User: The target is a plasmid stabilization system protein from Pasteurellaceae.

Target sequence: MVPEMPPKKYVVSPQAHTNLENIFLNVAFYTCSYQSSEKLFDELFGTFELLALFPTMGIKGNLNGTREFYKRGYRIVYEVQDEYVIILAVLHCKQNIHKE

Starting nanobody, numbered sequentially: QVQLQESGGGLVQAGGSLRLSCAASGHLFKYYTVGWFRQAPGKEREFVGAIGGGGGGTSYADSVKDRFTISRDNAKNTVYLEMNNLKPEDTAVYYCAATFTSLEERFSESDFAYWGQGTQVTVSS

Structure prediction before any mutation:
Amino acid sequence: MVPEMPPKKYVVSPQAHTNLENIFLNVAFYTCSYQSSEKLFDELFGTFELLALFPTMGIKGNLNGTREFYKRGYRIVYEVQDEYVIILAVLHCKQNIHKE
Amino acid sequence: QVQLQESGGGLVQAGGSLRLSCAASGHLFKYYTVGWFRQAPGKEREFVGAIGGGGGGTSYADSVKDRFTISRDNAKNTVYLEMNNLKPEDTAVYYCAATFTSLEERFSESDFAYWGQGTQVTVSS
């Protein structure tokens, strides 16, 4: 394995930033536990780093060249650029909808 | 939104040391990349260094490497800039800034979404 492979980076869009702030507060409120939100967020941000390293790990999105990855009941919508991935949205995935 | 406040600036003799603090509001602090920038009178703001969120590493401008150290205390929502062996050319207003971007070797101001108001550091000869 070549040890000098630099990873791609990720960038969080303003929309995804707003999504994440709301998710953090909602989970802390619903569980009465900031620790629960922190556990979720450690996993979400770890996933962003994995997507930066392996940009095609997610599935193709429905439109506009987007990709999607599922983590802990959240759908991470992202786009692959030359040197980075852009996290476009983080949405709660609902099991009762038609995916189309 | 994130609010940032720098403190710890002041007057110090060349060769001396100073520690700046960047206190942040909000619950997502540990996930931000936090950077330090500085602006000397009549010059453009320049990158000093950054520390990544989520246990990420540090990165420094060449001009301050080996003299400045960035650390963070997530329990206090605070990032520190420890400046050693200060030189008159380190005189500037120092700003902290935050973003949800993975750590990289160099940053520009446009990479950061949230900014403090700055703290003055003056190094006398």

Model: All structures and outcomes here are unverified model predictions, not measurements.

User: What does the first trial, p.Tyr31Ser + p.Ser102Thr, do to the nanobody?

Model: Computed binding goes down sharply. Originally, Tyr31 in CDR1 lies against target Phe41, Asp42 and Phe45 and hydrogen-bonds to Asp42 and the Glu38 backbone, while Ser102 in CDR3 bonds to the target's Tyr10 backbone. The variant cannot be placed reliably, so its contacts are unknown.

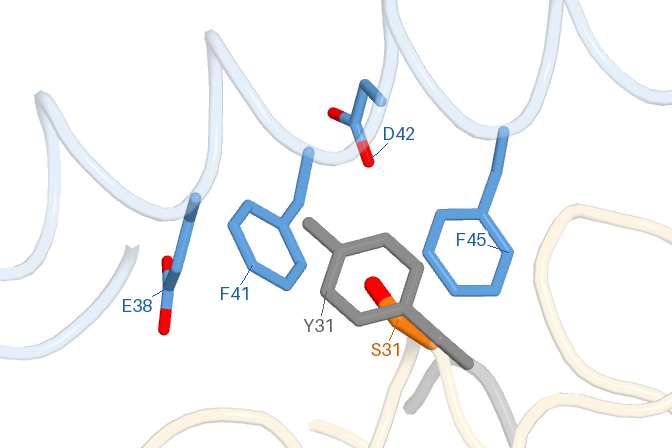
Position 31 in p.Tyr31Ser, with the old side chain gray, the new orange, and target Glu38, Phe41, Asp42 and Phe45 blue. In every panel, a dashed line is a polar contact in that particular model; the text counts only contacts that most of the models share.

User: And p.Tyr31Pro + p.Tyr114Trp?

Model: It comes out behind in the prediction. Pro31 retains only the contact with target Phe45. Trp114 in CDR3 still touches target His17 but loses tyrosine's hydrogen bond to it. Binder Phe100 also loses its backbone bond to target Val12.

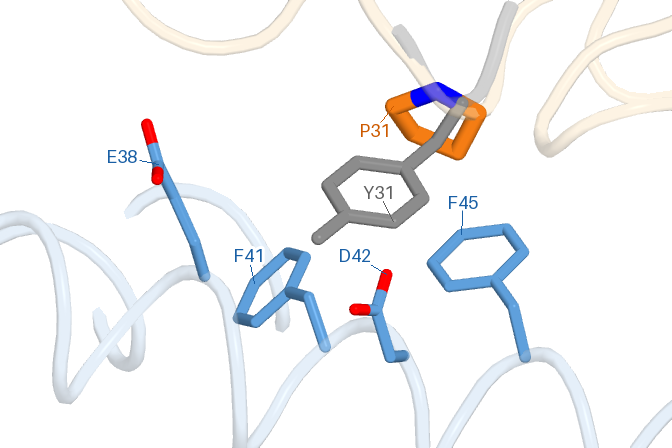
The p.Tyr31Pro site with target Glu38, Phe41, Asp42 and Phe45.

User: What about p.Phe100Leu + p.Thr101Ser?

Model: The modelled interface improves, making this the working design. Leu100 preserves phenylalanine's backbone bond to target Val12 and its packing against Val12, His17 and Phe45, so an aromatic ring seems unnecessary. Ser101 settles against target Val11, which threonine only grazed. Either mutation could be responsible.

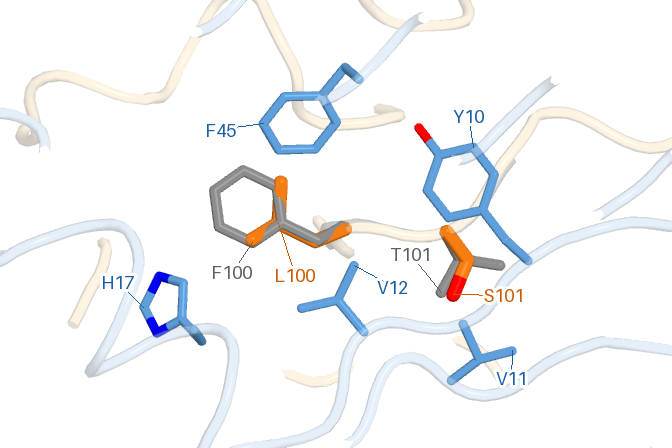
Mutations p.Phe100Leu + p.Thr101Ser beside target Val11, Val12, His17 and Phe45.

User: Next is p.Gly53Arg + p.Thr99Asp.

Model: This variant is predicted to bind more tightly, and both mutations carry forward. Where glycine made no lasting contact, Arg53 in CDR2 lies against target Phe45 and forms a salt bridge with Glu49. That plausibly helps, although Asp99, off the interface like the threonine before it, could act indirectly. The target's Val12 backbone now bonds to Ser101 instead of Leu100.

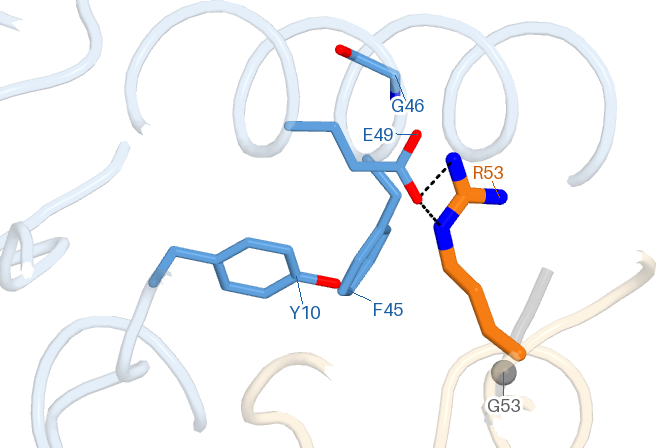
The p.Gly53Arg site with target Phe45 and Glu49.

User: How does p.Tyr31Pro + p.Tyr32Met fare?

Model: Computed binding is essentially unchanged, so the working design stays. Pro31 again touches only target Phe45, and Met32 gives up tyrosine's hydrogen bond to target His17. New salt bridges may compensate: binder Lys30 switches from target Asp42 to Glu38, and Arg53 picks up Asp42.

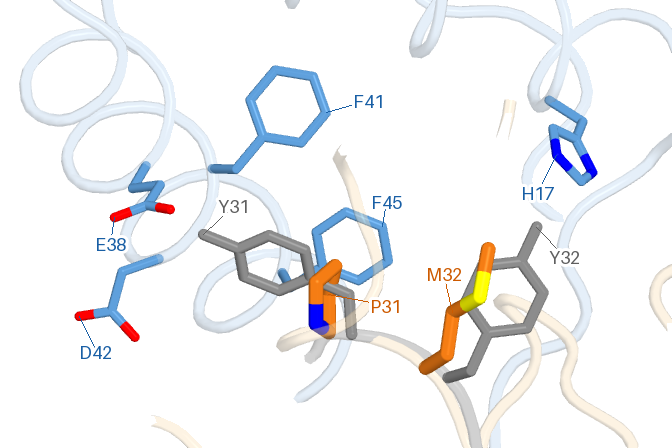
Mutations p.Tyr31Pro + p.Tyr32Met near target His17, Asp42 and Phe45.

User: And p.Leu28Tyr + p.Tyr31Thr?

Model: It finishes about level in the prediction and is not kept. In CDR1, Tyr28 holds leucine's contacts with target Phe24 and Phe41 but drops Leu20 and Glu21, while Thr31 reaches only Phe45. A new hydrogen bond from binder Tyr114 to target Glu21 may offset these losses.

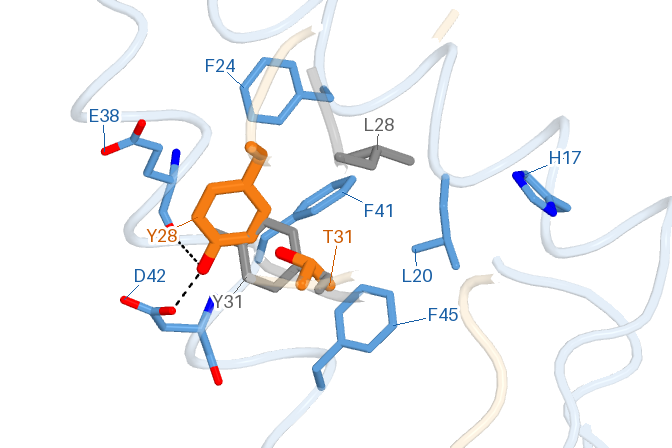
Mutations p.Leu28Tyr + p.Tyr31Thr near target Leu20, Phe24, Phe41 and Phe45.

User: What happens with p.Ser101Asp + p.Glu105Lys?

Model: The modelled interface is about as good as before, and neither mutation is retained. Like serine, Asp101 touches target Val11 and bonds to the Val12 backbone. Position 105 in CDR3 makes no stable contact with either charge.

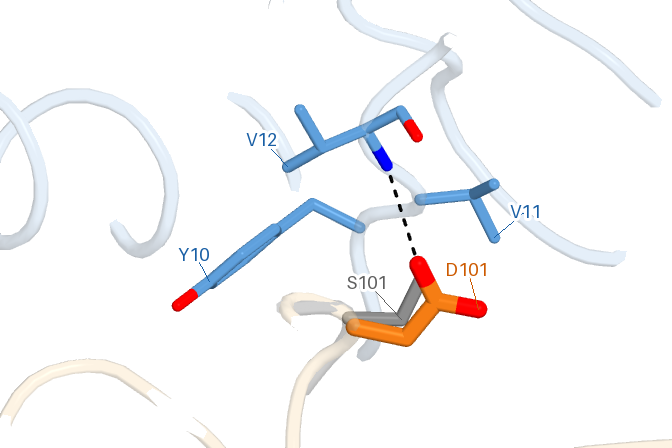
The p.Ser101Asp site with target Tyr10, Val11 and Val12.

User: What about p.Ser101Tyr + p.Ser102Leu?

Model: It is far inferior by the score. Tyr101 still touches target Val11 but loses the bond to Val12. Leu102 contacts target Tyr10 and Glu49, yet forfeits serine's bonds to the Tyr10 backbone. Bulky side chains probably keep CDR3 from lying close along this strand.

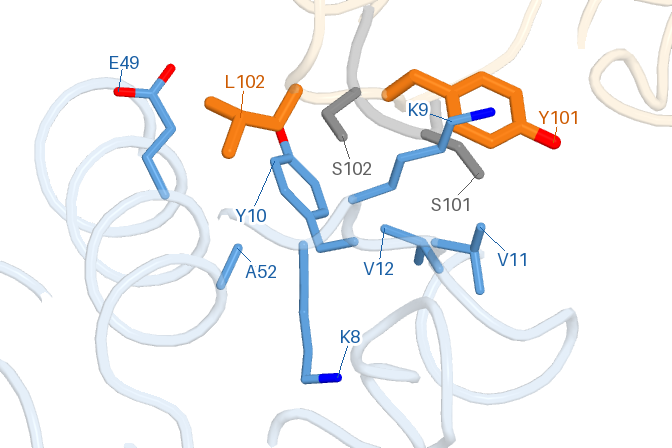
Mutations p.Ser101Tyr + p.Ser102Leu beside target Tyr10, Val11, Val12 and Glu49.

User: Next comes p.Tyr31Ile + p.Tyr32Lys.

Model: Computed binding drops steeply. The mutations remove the tyrosines that bond to target Glu38, Asp42 and His17, and no dependable binding arrangement emerges. Since an earlier replacement of both was tolerated, their loss alone is an incomplete explanation.

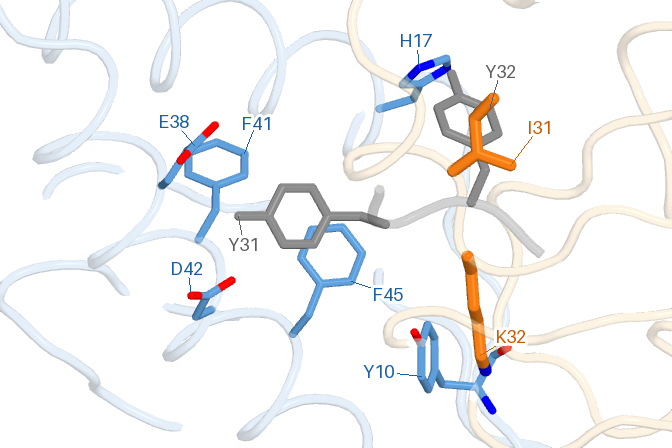
Mutations p.Tyr31Ile + p.Tyr32Lys, overlaid on the earlier design's pose, near target His17, Glu38, Asp42 and Phe45.

User: And p.Tyr31Arg + p.Tyr32Arg?

Model: The nanobody is predicted to bind much more weakly. Arg31 keeps the packing on target Phe41 and Phe45 and makes salt bridges with Glu38 and Asp42, while binder Lys30 shifts from Asp42 to Glu38. Arg32 merely brushes target His17, losing the hydrogen bond. Clustering positive charges in CDR1 may cost more than the bridges return.

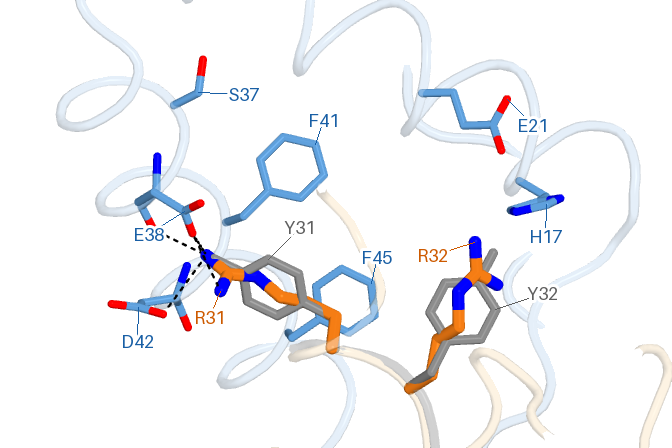
Mutations p.Tyr31Arg + p.Tyr32Arg near target His17, Glu38, Asp42 and Phe45.

User: What does p.Ser101Thr + p.Glu105Lys do?

Model: It comes out ahead in the prediction and becomes the working design. Thr101 trades serine's contacts with target Val11 and Val12 for a hydrogen bond to the Tyr10 backbone, and Leu100 regains its backbone bond to Val12. Lys105 stays off the interface. The trial pairing Lys105 with Asp101 was neutral, so threonine seems the better fit here.

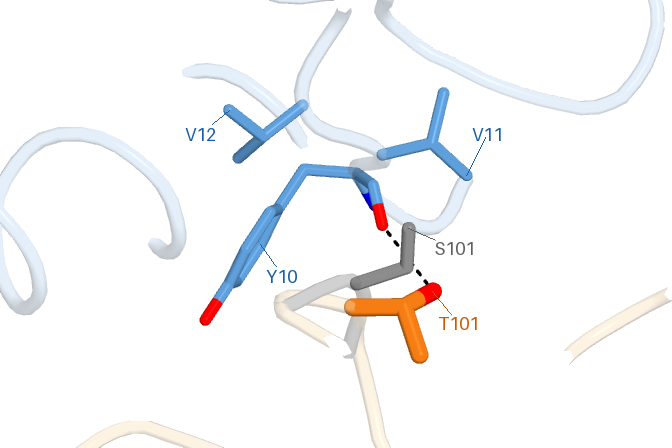
The p.Ser101Thr site with target Tyr10, Val11 and Val12.

User: How about p.Leu28Phe + p.Leu100His?

Model: The modelled interface deteriorates badly. Phe28 touches target Glu21 and Phe24 but loses Leu20 and Phe41. His100 keeps leucine's contacts and adds a hydrogen bond to target His17. Burying a polar ring by target Val12 and Phe45 may be costly, but the mutations' effects cannot be separated.

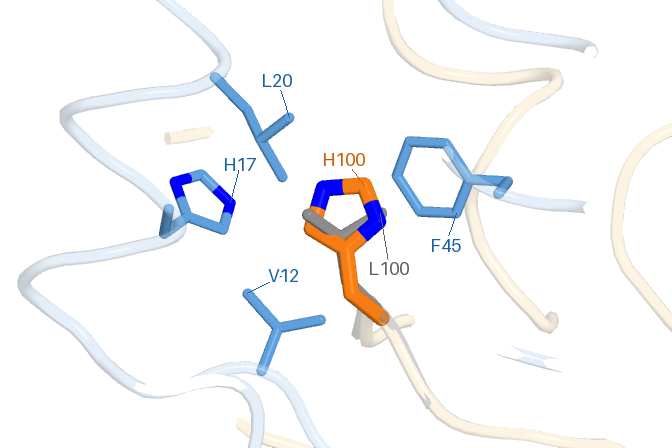
The p.Leu100His site with target Val12, His17 and Phe45.

User: And p.Tyr31His + p.Arg53Lys?

Model: It falls far behind in the prediction. His31 preserves tyrosine's packing but not its hydrogen bonds to target Glu38 and Asp42. Lys53 touches target Phe45 and Glu49 without forming the salt bridge. Both shorter side chains may miss the geometry those polar contacts need.

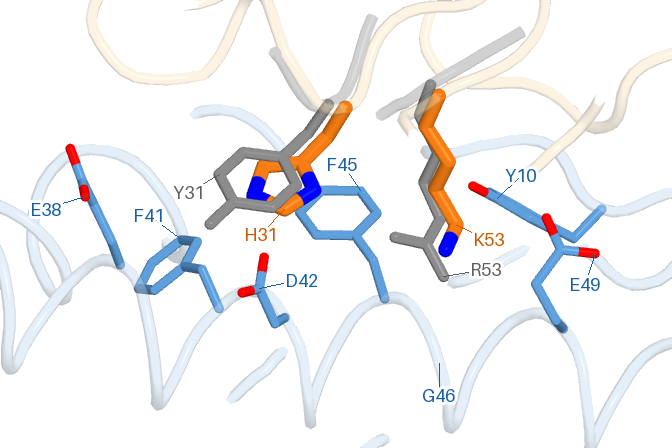
Mutations p.Tyr31His + p.Arg53Lys near target Glu38, Asp42, Phe45 and Glu49.

User: What about p.Tyr31Arg + p.Thr101Asp?

Model: Computed binding goes down a long way. Arg31 again bridges to target Glu38 and Asp42, with Lys30 leaving Asp42. Asp101 loses the bond to the target's Tyr10 backbone, while Leu100 loses its bond to Val12 and Arg53 slips off Phe45. A loosened CDR3 may contribute, though aspartate was tolerated here earlier.

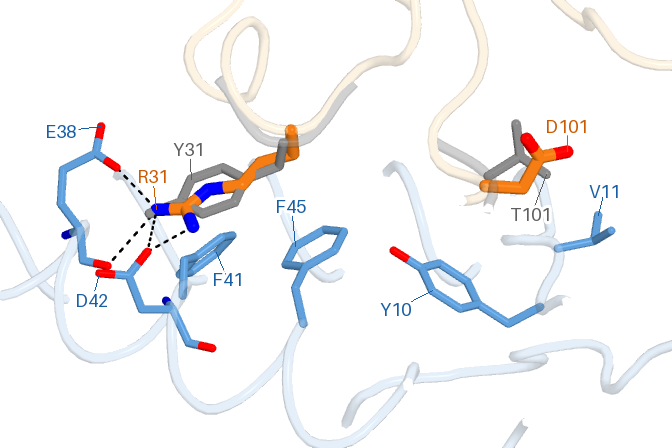
Mutations p.Tyr31Arg + p.Thr101Asp near target Tyr10, Glu38 and Asp42.

User: Next is p.Tyr32Phe + p.Ser102Asp.

Model: This pair is inferior by the score. Lacking a hydroxyl, Phe32 rests against target His17 without hydrogen-bonding. Asp102 maintains serine's bonds to the target's Tyr10 backbone, and binder Leu28 loses touch with target Leu20. These modest shifts do not clearly explain the decline.

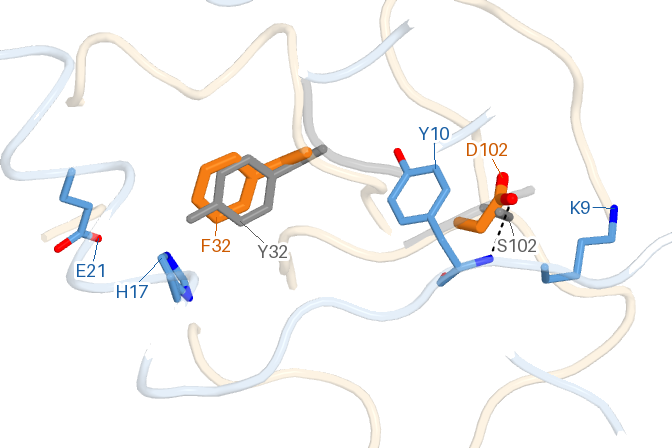
Mutations p.Tyr32Phe + p.Ser102Asp beside target Lys9, Tyr10 and His17.

User: And p.Arg53Gly + p.Leu100Ala?

Model: Predicted binding is weaker. Gly53 abandons target Phe45 and Glu49. Ala100 holds on to target Val12 but no longer reaches His17 or Phe45, and binder Lys30 loses its bridge to Asp42. Uncovering Phe45 from both positions probably hurts.

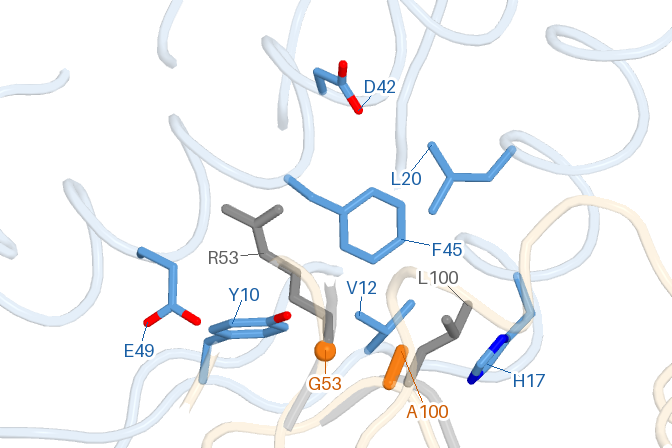
Mutations p.Arg53Gly + p.Leu100Ala near target Val12, His17, Phe45 and Glu49.

User: Which design is best overall, and what does this target want?

Model: The best carries p.Gly53Arg + p.Thr99Asp + p.Phe100Leu + p.Glu105Lys, with position 101 back at threonine. It has a confidently modelled interface and is far superior to the start by the score.

Final sequence: QVQLQESGGGLVQAGGSLRLSCAASGHLFKYYTVGWFRQAPGKEREFVGAIGRGGGGTSYADSVKDRFTISRDNAKNTVYLEMNNLKPEDTAVYYCAADLTSLEKRFSESDFAYWGQGTQVTVSS

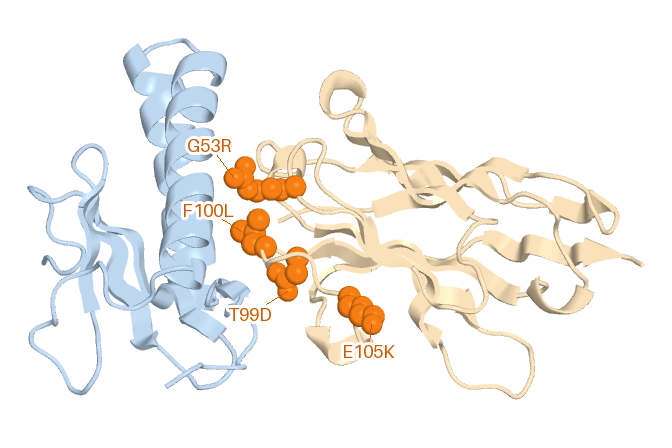
The final complex, with the target pale blue, the binder pale orange and side chains differing from the start as orange spheres.

The predictions favor a CDR3 that hydrogen-bonds along the target's Tyr10 to Val12 backbone, using hydrophobic Leu100 and small, polar Thr101 and Ser102, with Glu104 pairing with target Lys9.

On the target's helices, they favor His27 and Leu28 against Phe24, Tyr31 over Phe41 and Phe45, and Tyr32 bonding to His17. Long, positive Lys30 and Arg53 suit the target's acidic Asp42 and Glu49. Tyr31 is sometimes replaceable, but no variant lacking it comes out ahead.

The changes to avoid are bulk at 101 and 102, histidine or alanine at 100, positive residues at 31 and 32, and shortening Arg53. Because every mutation comes in a pair, these individual preferences remain inferences.